Nanobody variants against an ArsC family reductase

The target is an ArsC family reductase from Gammaproteobacteria, possibly a single domain of the protein: MITLYGISNCDTVRKSGKWLDAQGIEWTLHDYRKHGLDDALAADLLAAFGAERLINKRGTTWRQLDASEQHKITDPASAIKLMQTYPALIKRPIVHARTHGWLLGYDQLMVLSG

The starting binder is a nanobody (VHH): DVQLVESGGGLVQPGGSLRLSCAASGFTFSILLMGWFRQAPGKEREFIGAISWSSGYPFYAVSEKGRFTISRDNSKNTLYLQMNSLRPEDTAVYYCAAIVSSSSGSGFYYYWGQGTLVTVSS

Predicted complex (target, then binder):
């Protein structure tokens, strides 16, 4: 059993779930908007990946932030608040597996097939 | 009650190494993160890196170039910063910080140590 983290109507999350199904891996979704992105979860994500890996600077959500909002990723407390305000900023796919811990990106996700 | 006490600062030559310690005491509530910051003369305080207190997993500021390593010893309630390949630009007061969730859930509190001076000079 693994947990896939994201937003349920995101194409990347849907594709990641299909890949897990194809591997015969049981999984569940933690949807940030439905299940929450509390302080502890946000802090754990930030610690697992760091702001540079974790925050999607290539997407529309990032580009619509003004400079003061973008600057929030340089401090851990304000980075957590930014992620909680705009969960779409969080890169995908992210999974947590008991055997492997936190994984980010398709290349890391694929280690679960072994 | 709550104390963070840094130690291990001092004078070191360029290219040298130094390990800072931060002993934490008096915390009766959950810490989210503990981390290191520094402030050079005339500059704003700069985030270096932190560790999730629950997971023990460290992370670093985007500007960090891999010369610094954060670790902890839970048995001693102590946070460490290992600094290698030190440069004169690393001269600063180094601060330990604990980041704690507000009881209302609306914000964060920072608890700061007094700082320890690191001087990198030939």
């Amino acid at each position: 059993m693994i947990t896939l983290y994201g937003i349920s109507n995101c194409d990347t999350v849907r594709k990641s779930g299909k890949w897990l199904d194809a591997q015969g891996i049981e999984w569940t979704l933690h949807d940030y908007r439905k299940h929450g992105l509390d302080d502890a979860l946000a802090a754990d994500l930030l610690a697992a990946f760091g702001a540079e890996r974790l925050i999607n600077k290539r997407g529309t959500t990032w580009r619509q932030l003004d400079a003061s909002e973008q600057h929030k990723i340089t401090d851990p407390a304000s980075a957590i608040k930014l992620m909680q305000t705009y969960p779409a900023l969080i890169k995908r796919p992210i999974v947590h597996a008991r055997t492997h811990g936190w994984l980010l990106g398709y290349d890391q996700l694929m280690v679960l097939s072994g | 009650d709550v104390q963070l006490v840094e130690s291990g600062g001092g004078l070191v030559q360029p290219g040298g190494s130094l390990r800072l310690s931060c002993a934490a005491s008096g915390f009766t509530f959950s810490i989210l993160l503990m981390g290191w910051f520094r402030q050079a003369p005339g500059k704003e305080r700069e985030f270096i890196g932190a560790i999730s207190w629950s997971s023990g997993y460290p992370f670093y500021a985007v500007s960090e170039k891999g010369r610094f390593t954060i670790s902890r010893d839970n048995s001693k309630n102590t946070l460490y910063l290992q600094m290698n390949s030190l440069r004169p630009e690393d001269t600063a007061v180094y601060y330990c910080a604990a980041i704690v969730s507000s009881s209302s859930g609306s914000g964060f509190y920072y608890y700061w140590g007094q700082g320890t001076l690191v001087t990198v000079s030939s």

The site is mostly helical. It comprises the target stretches Asp39 to Glu52 and Thr74 to Lys81, plus Gly101 and Trp102 on a strand, and mixes small nonpolar side chains with several acidic ones. Numbering is sequential along each chain and follows no antibody scheme.

In the starting binder, Leu32 and Leu33 of CDR1 meet target Ala43. In CDR2, Ser52 and Ser54 hydrogen-bond to target Asp44, and Phe59 covers target Leu46, Ala47 and Pro76. Framework Phe37 and Phe47 also rest on that proline, as does Ile99 of CDR3. Further along CDR3, Ser101 hydrogen-bonds to target Asp39, the Ser106 backbone to target Lys81 and Tyr110 to target Asp75, while Phe108 bridges the two stretches.

All structures and binding outcomes here are computed, and none has been checked by experiment. Each candidate is made from and compared with the template, meaning the best design so far.

Mutating binder Leu32 to Ile makes predicted binding weaker. The leucine lies against target Asp39 and Ala43, whereas the candidate cannot be placed on the target with confidence. Isoleucine branches closer to the backbone, which may fit this helix surface less well.

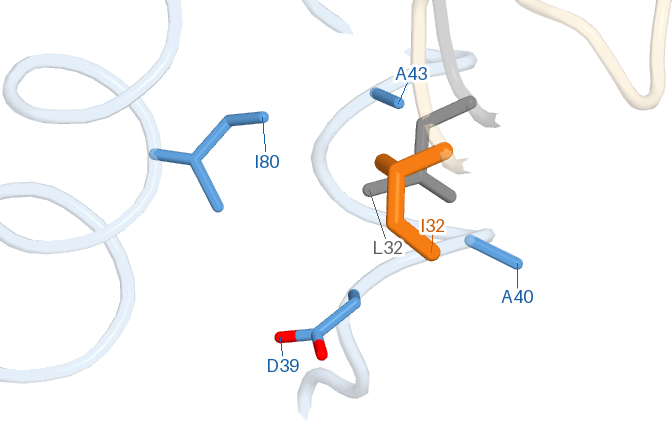
Leu32 to Ile is shown with the old side chain in gray, the new one in orange, and target Asp39, Ala40, Ala43 and Ile80 in blue. The close-ups each come from a single predicted structure, whose polar contacts are dashed; the text counts only contacts that most of the models share.

Binder Ile99 to Leu is predicted to be advantageous. The residue's contact moves from target Pro76 to Ala77, and binder Tyr110 now packs against target Asp75, although binder Phe37 leaves Pro76 and binder Phe108 leaves Ala77. Moving the branch outward may let CDR3 settle better around the tyrosine. This candidate becomes the template.

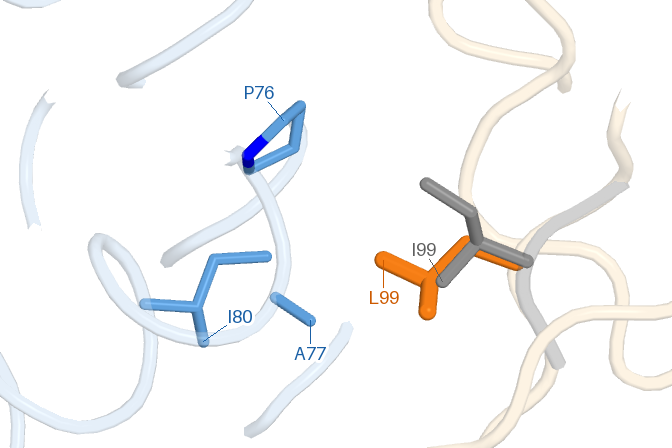
Ile99 to Leu is shown with target Pro76, Ala77 and Ile80.

Changing binder Tyr110 to Asn brings a large predicted loss. The tyrosine hydrogen-bonds to target Asp75 and the backbone of Ala77 while packing against both, and with asparagine no reliable binding arrangement emerges. Asparagine can form hydrogen bonds, but it probably lacks the reach and broad surface needed here.

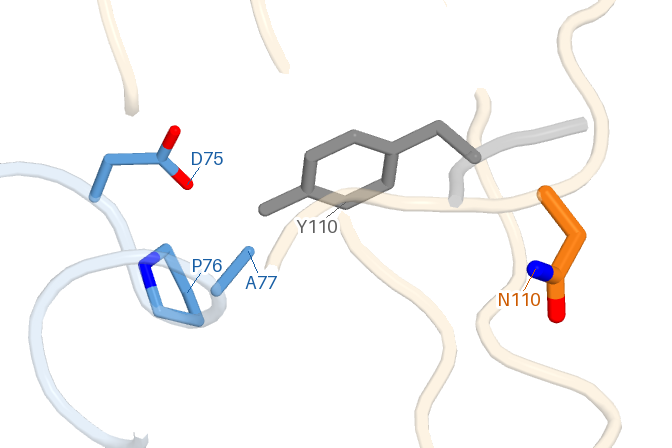
Tyr110 to Asn is overlaid on the template's pose beside target Asp75, Pro76 and Ala77.

With binder Tyr110 to Thr, predicted binding is much weaker. The nanobody's placement is uncertain, so no new contacts can be assigned. Threonine retains a hydroxyl, but holds it near the backbone, probably too far from target Asp75 and Ala77.

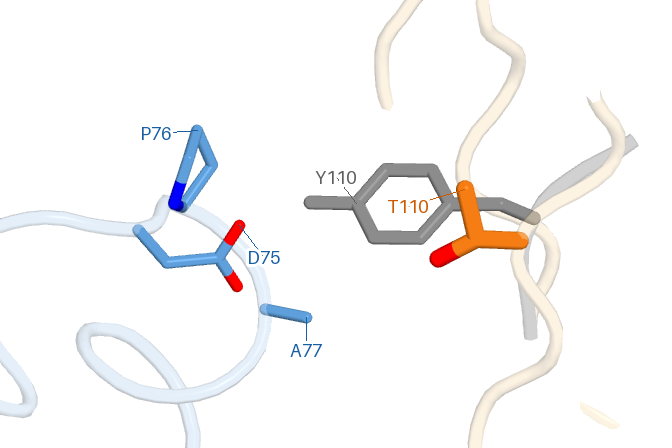
Tyr110 to Thr appears beside target Asp75, Pro76 and Ala77.

In CDR2, Phe59 to Thr is predicted to be tolerated, with no clear change. The template's ring spans target Leu46, Ala47, Gly50 and Pro76, while threonine reaches only Ala47. Binder Phe108 regains target Ala77, which might offset the smaller footprint. The template keeps Phe59.

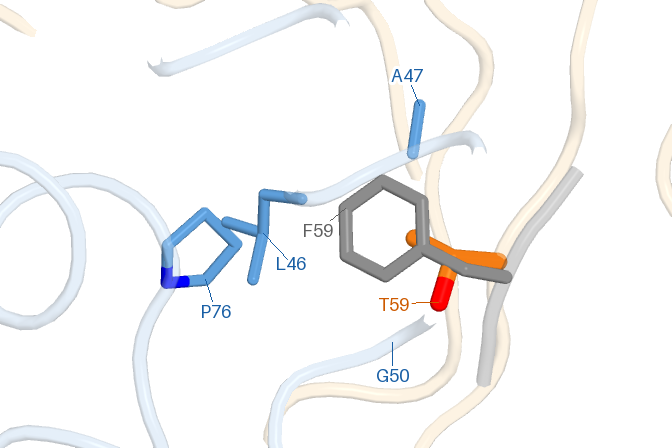
Phe59 to Thr is drawn with target Leu46, Ala47, Gly50 and Pro76.

Leu33 to Phe, in CDR1, is predicted to be severely damaging. The template's leucine fits against target Ala43 and Pro76, linking the two stretches of the site, and the candidate has no dependable pose. A larger, rigid ring may crowd this space.

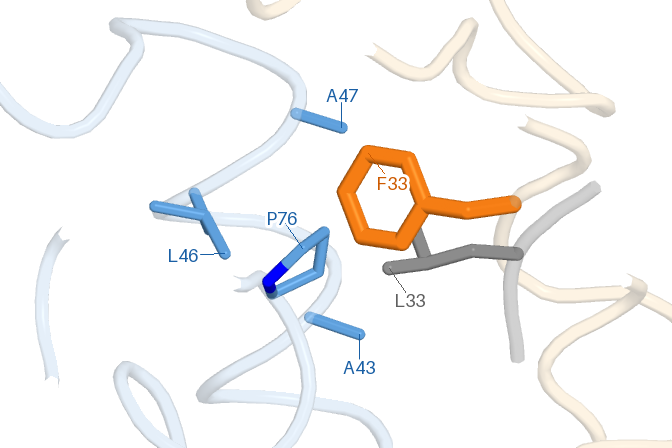
Leu33 to Phe is shown among target Ala43, Leu46, Ala47 and Pro76.

The CDR2 mutation Tyr57 to Phe leaves predicted binding about the same. Either ring only grazes target Ala47, suggesting that the hydroxyl contributes little in this template. The mutation is not carried forward.

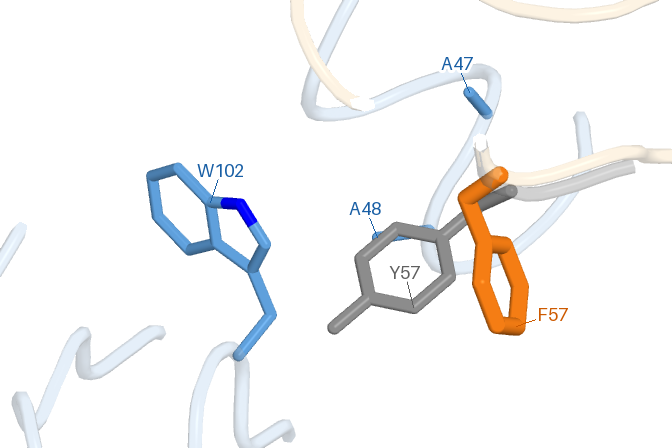
Tyr57 to Phe appears with target Ala47, Ala48 and Trp102.

Binder Tyr110 to Val gives a steep predicted loss. The valine side chain cannot replace the hydrogen bonds to target Asp75 and Ala77, and the modelled complex is unreliable. A small nonpolar group seems no better a substitute for the tyrosine than a small polar one.

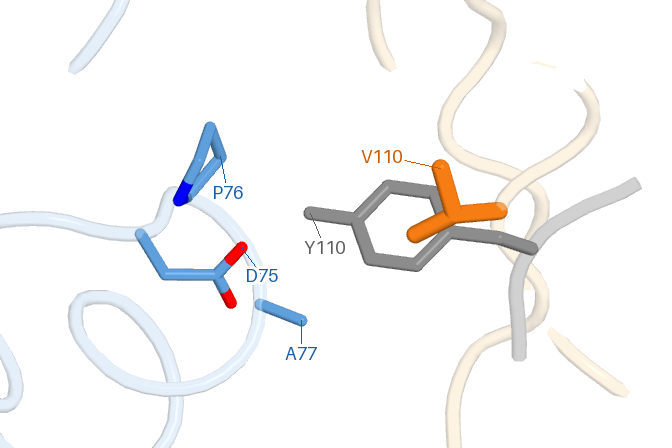
Tyr110 to Val is drawn beside target Asp75, Pro76 and Ala77.

For Pro58 to Thr in CDR2, predicted binding is stronger. Both residues merely brush target Ala47, but the neighbouring binder Tyr57 gains packing against target Trp102. The benefit may therefore be indirect, with release of proline's backbone constraint letting the loop adjust. The template now carries Thr58 as well as Leu99.

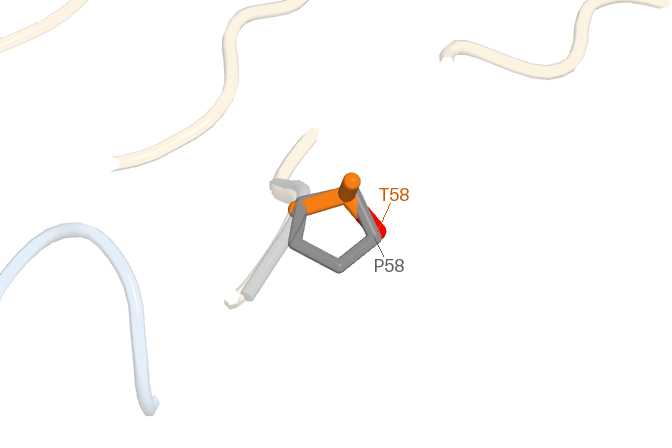
Pro58 to Thr is shown with no target residue near enough to draw.

Binder Phe59 to Pro is predicted to be damaging. Proline keeps no lasting hold on the nonpolar patch that the ring covers, and binder Tyr57 and Val62 lose their packing on target Ala47 and Glu52, respectively. A new hydrogen bond from binder Ser55 to target Asp44 and contact between binder Leu99 and target Pro76 apparently do not compensate. These scattered changes suggest that proline shifts how the binder sits.

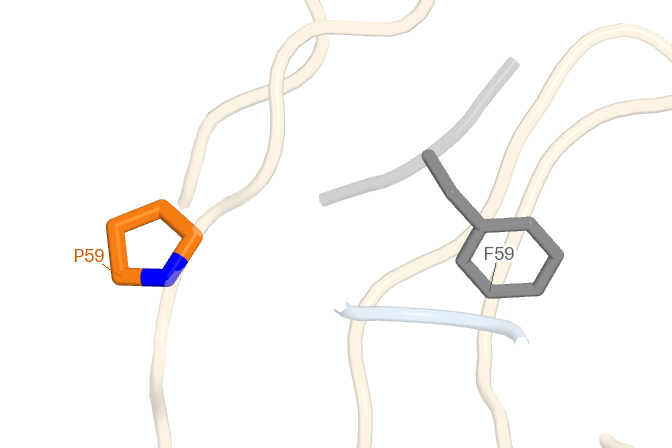
Phe59 to Pro is shown with the template overlaid on the new pose and no target residue within drawing range.

Mutating Ser30 to Arg in CDR1 makes no appreciable difference to predicted binding. Neither side chain engages the target consistently, so the added positive charge seems to find no acidic partner. Binder Leu32 loses target Ala43, binder Val62 loses target Glu52, and binder Ser101 loses its hydrogen bond to target Asp39, all without evident cost. Ser30 stays.

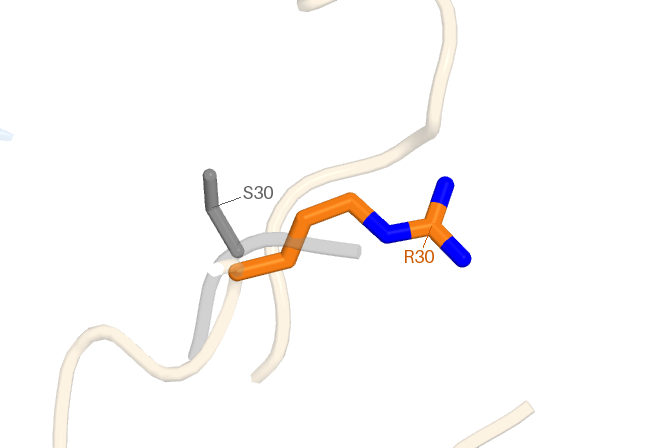
Ser30 to Arg is shown without target residues, as none lies close enough.

Ser101 to Thr, in CDR3, is predicted to be neutral. Serine packs against target Asp39 and hydrogen-bonds to it, whereas threonine makes only glancing contact. That bond appears dispensable, though the template retains serine.

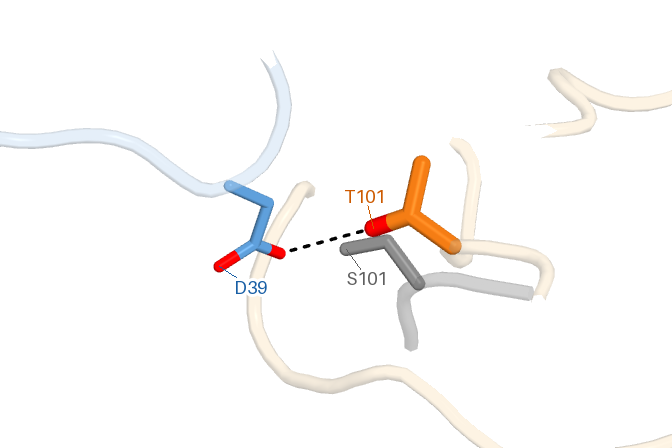
Ser101 to Thr appears next to target Asp39.

Binder Tyr110 to Thr, now made on the template containing Thr58, causes a large predicted loss. The tyrosine's bonds and packing at target Asp75 and Ala77 again give way to an uncertain pose. The altered CDR2 evidently cannot make up for them.

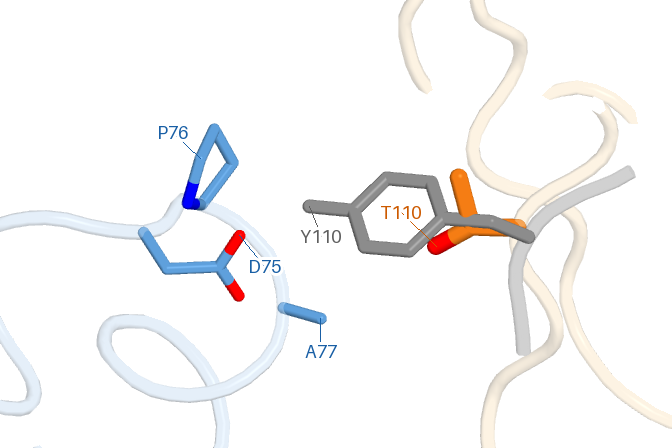
Tyr110 to Thr on the Thr58 template is drawn with target Asp75, Pro76 and Ala77.

Changing binder Phe59 to Val makes predicted binding far weaker. Valine keeps target Ala47 but gives up Leu46, Gly50 and Pro76, and binder Leu32 loses target Ala43. The similarly shaped threonine has the same reduced footprint and is tolerated, albeit on an earlier template, so the contacts do not readily explain the size of this loss.

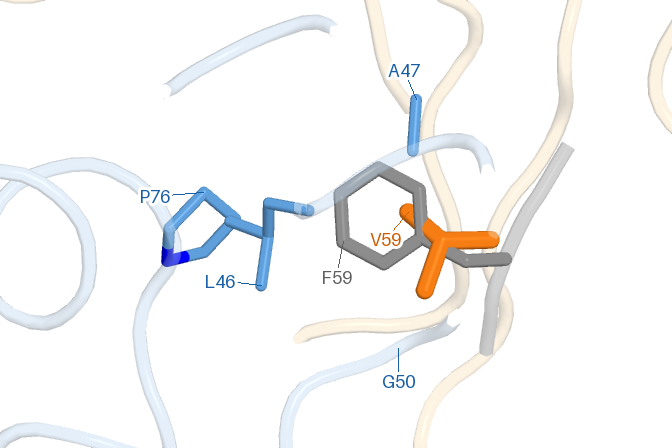
Phe59 to Val is shown with target Leu46, Ala47, Gly50 and Pro76.

Binder Ser101 to Asp is predicted to be highly damaging. The new side chain still touches target Asp39, but puts a negative charge beside it in place of a hydrogen bond. Binder Phe59 also loses target Gly50. Since threonine gives up the same bond harmlessly, charge repulsion is the likelier cause.

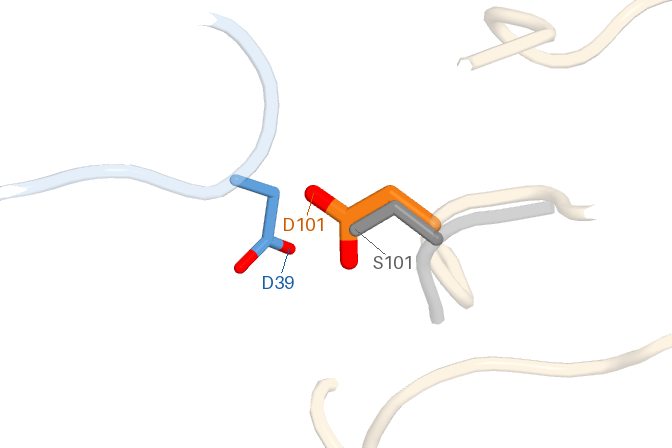
Ser101 to Asp is drawn beside target Asp39.

With binder Phe59 to Met, predicted binding is essentially unchanged. Methionine holds target Leu46 and Ala47 but not Gly50 or Pro76. Elsewhere, binder Ser55 gains a hydrogen bond to target Asp44, and binder Ser101 stops packing against target Asp39. The flexible nonpolar chain may stand in for much of the ring, but it is not adopted.

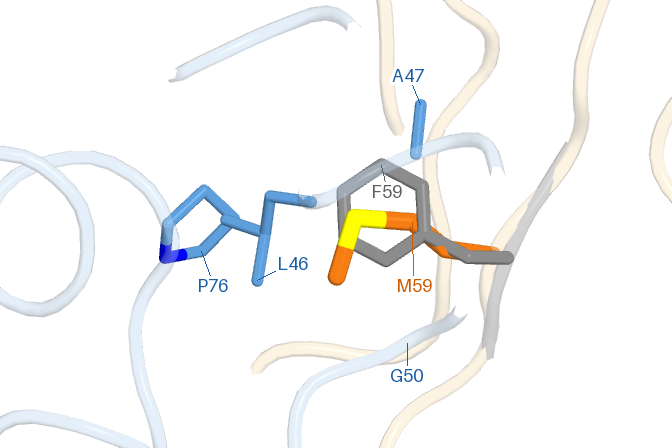
Phe59 to Met appears with target Leu46, Ala47, Gly50 and Pro76.

In CDR3, Phe108 to Leu yields a predicted gain. Leucine preserves the contacts with target Asp39, Ile80 and Lys81 and adds Ala77. A smaller, branched side chain may nestle against this helix more closely than a flat ring can. The mutation is kept.

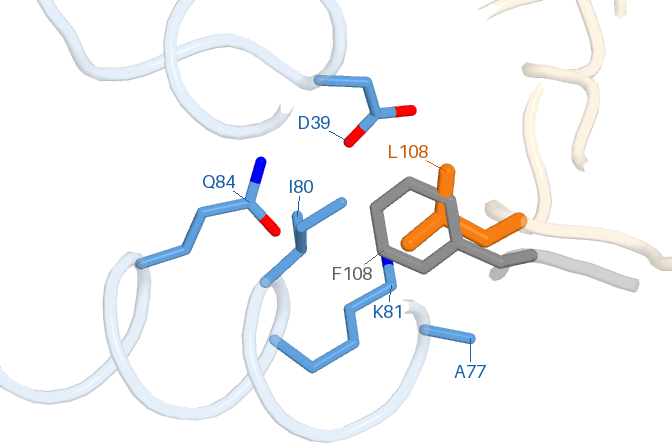
Phe108 to Leu is shown among target Asp39, Ala77, Ile80, Lys81 and Gln84.

The best design overall combines Pro58 to Thr, Ile99 to Leu and Phe108 to Leu. Its interface is modelled with confidence, and its predicted binding is much stronger than that of the starting nanobody.

Its sequence is: DVQLVESGGGLVQPGGSLRLSCAASGFTFSILLMGWFRQAPGKEREFIGAISWSSGYTFYAVSEKGRFTISRDNSKNTLYLQMNSLRPEDTAVYYCAALVSSSSGSGLYYYWGQGTLVTVSS

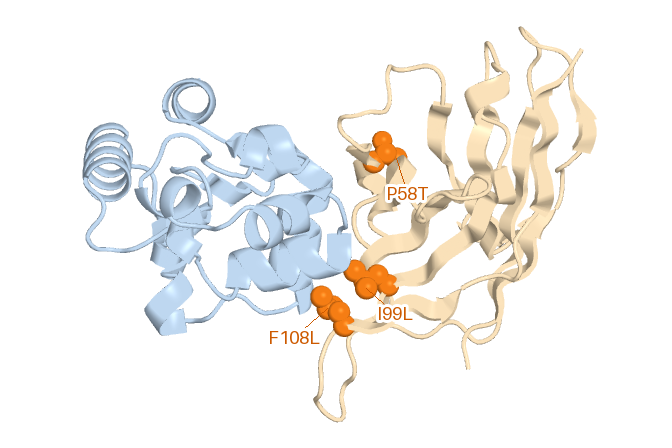
The final complex is shown with the target in pale blue, the binder in pale orange, and the mutated side chains Thr58, Leu99 and Leu108 as orange spheres.

Against this target, the predictions favor a binder with tyrosine at 110, where ring packing and hydrogen bonding together engage target Asp75 and Ala77. They favor leucine at binder positions 32 and 33, over target Ala43, and at 99 and 108, around target Ala77. Shape seems to matter as much as hydrophobicity, since isoleucine at 32 or 99 and phenylalanine at 33 or 108 all fare worse. In CDR2, threonine is preferred to proline at 58, and Phe59 covers the target's Leu46 and Ala47 patch, with methionine or threonine tolerated in the templates tested. The binder also accepts arginine at 30, phenylalanine at 57, and either serine or threonine at 101. The predictions argue against short side chains at 110, proline or valine at 59, added bulk at 33, and a negative charge at 101 facing target Asp39.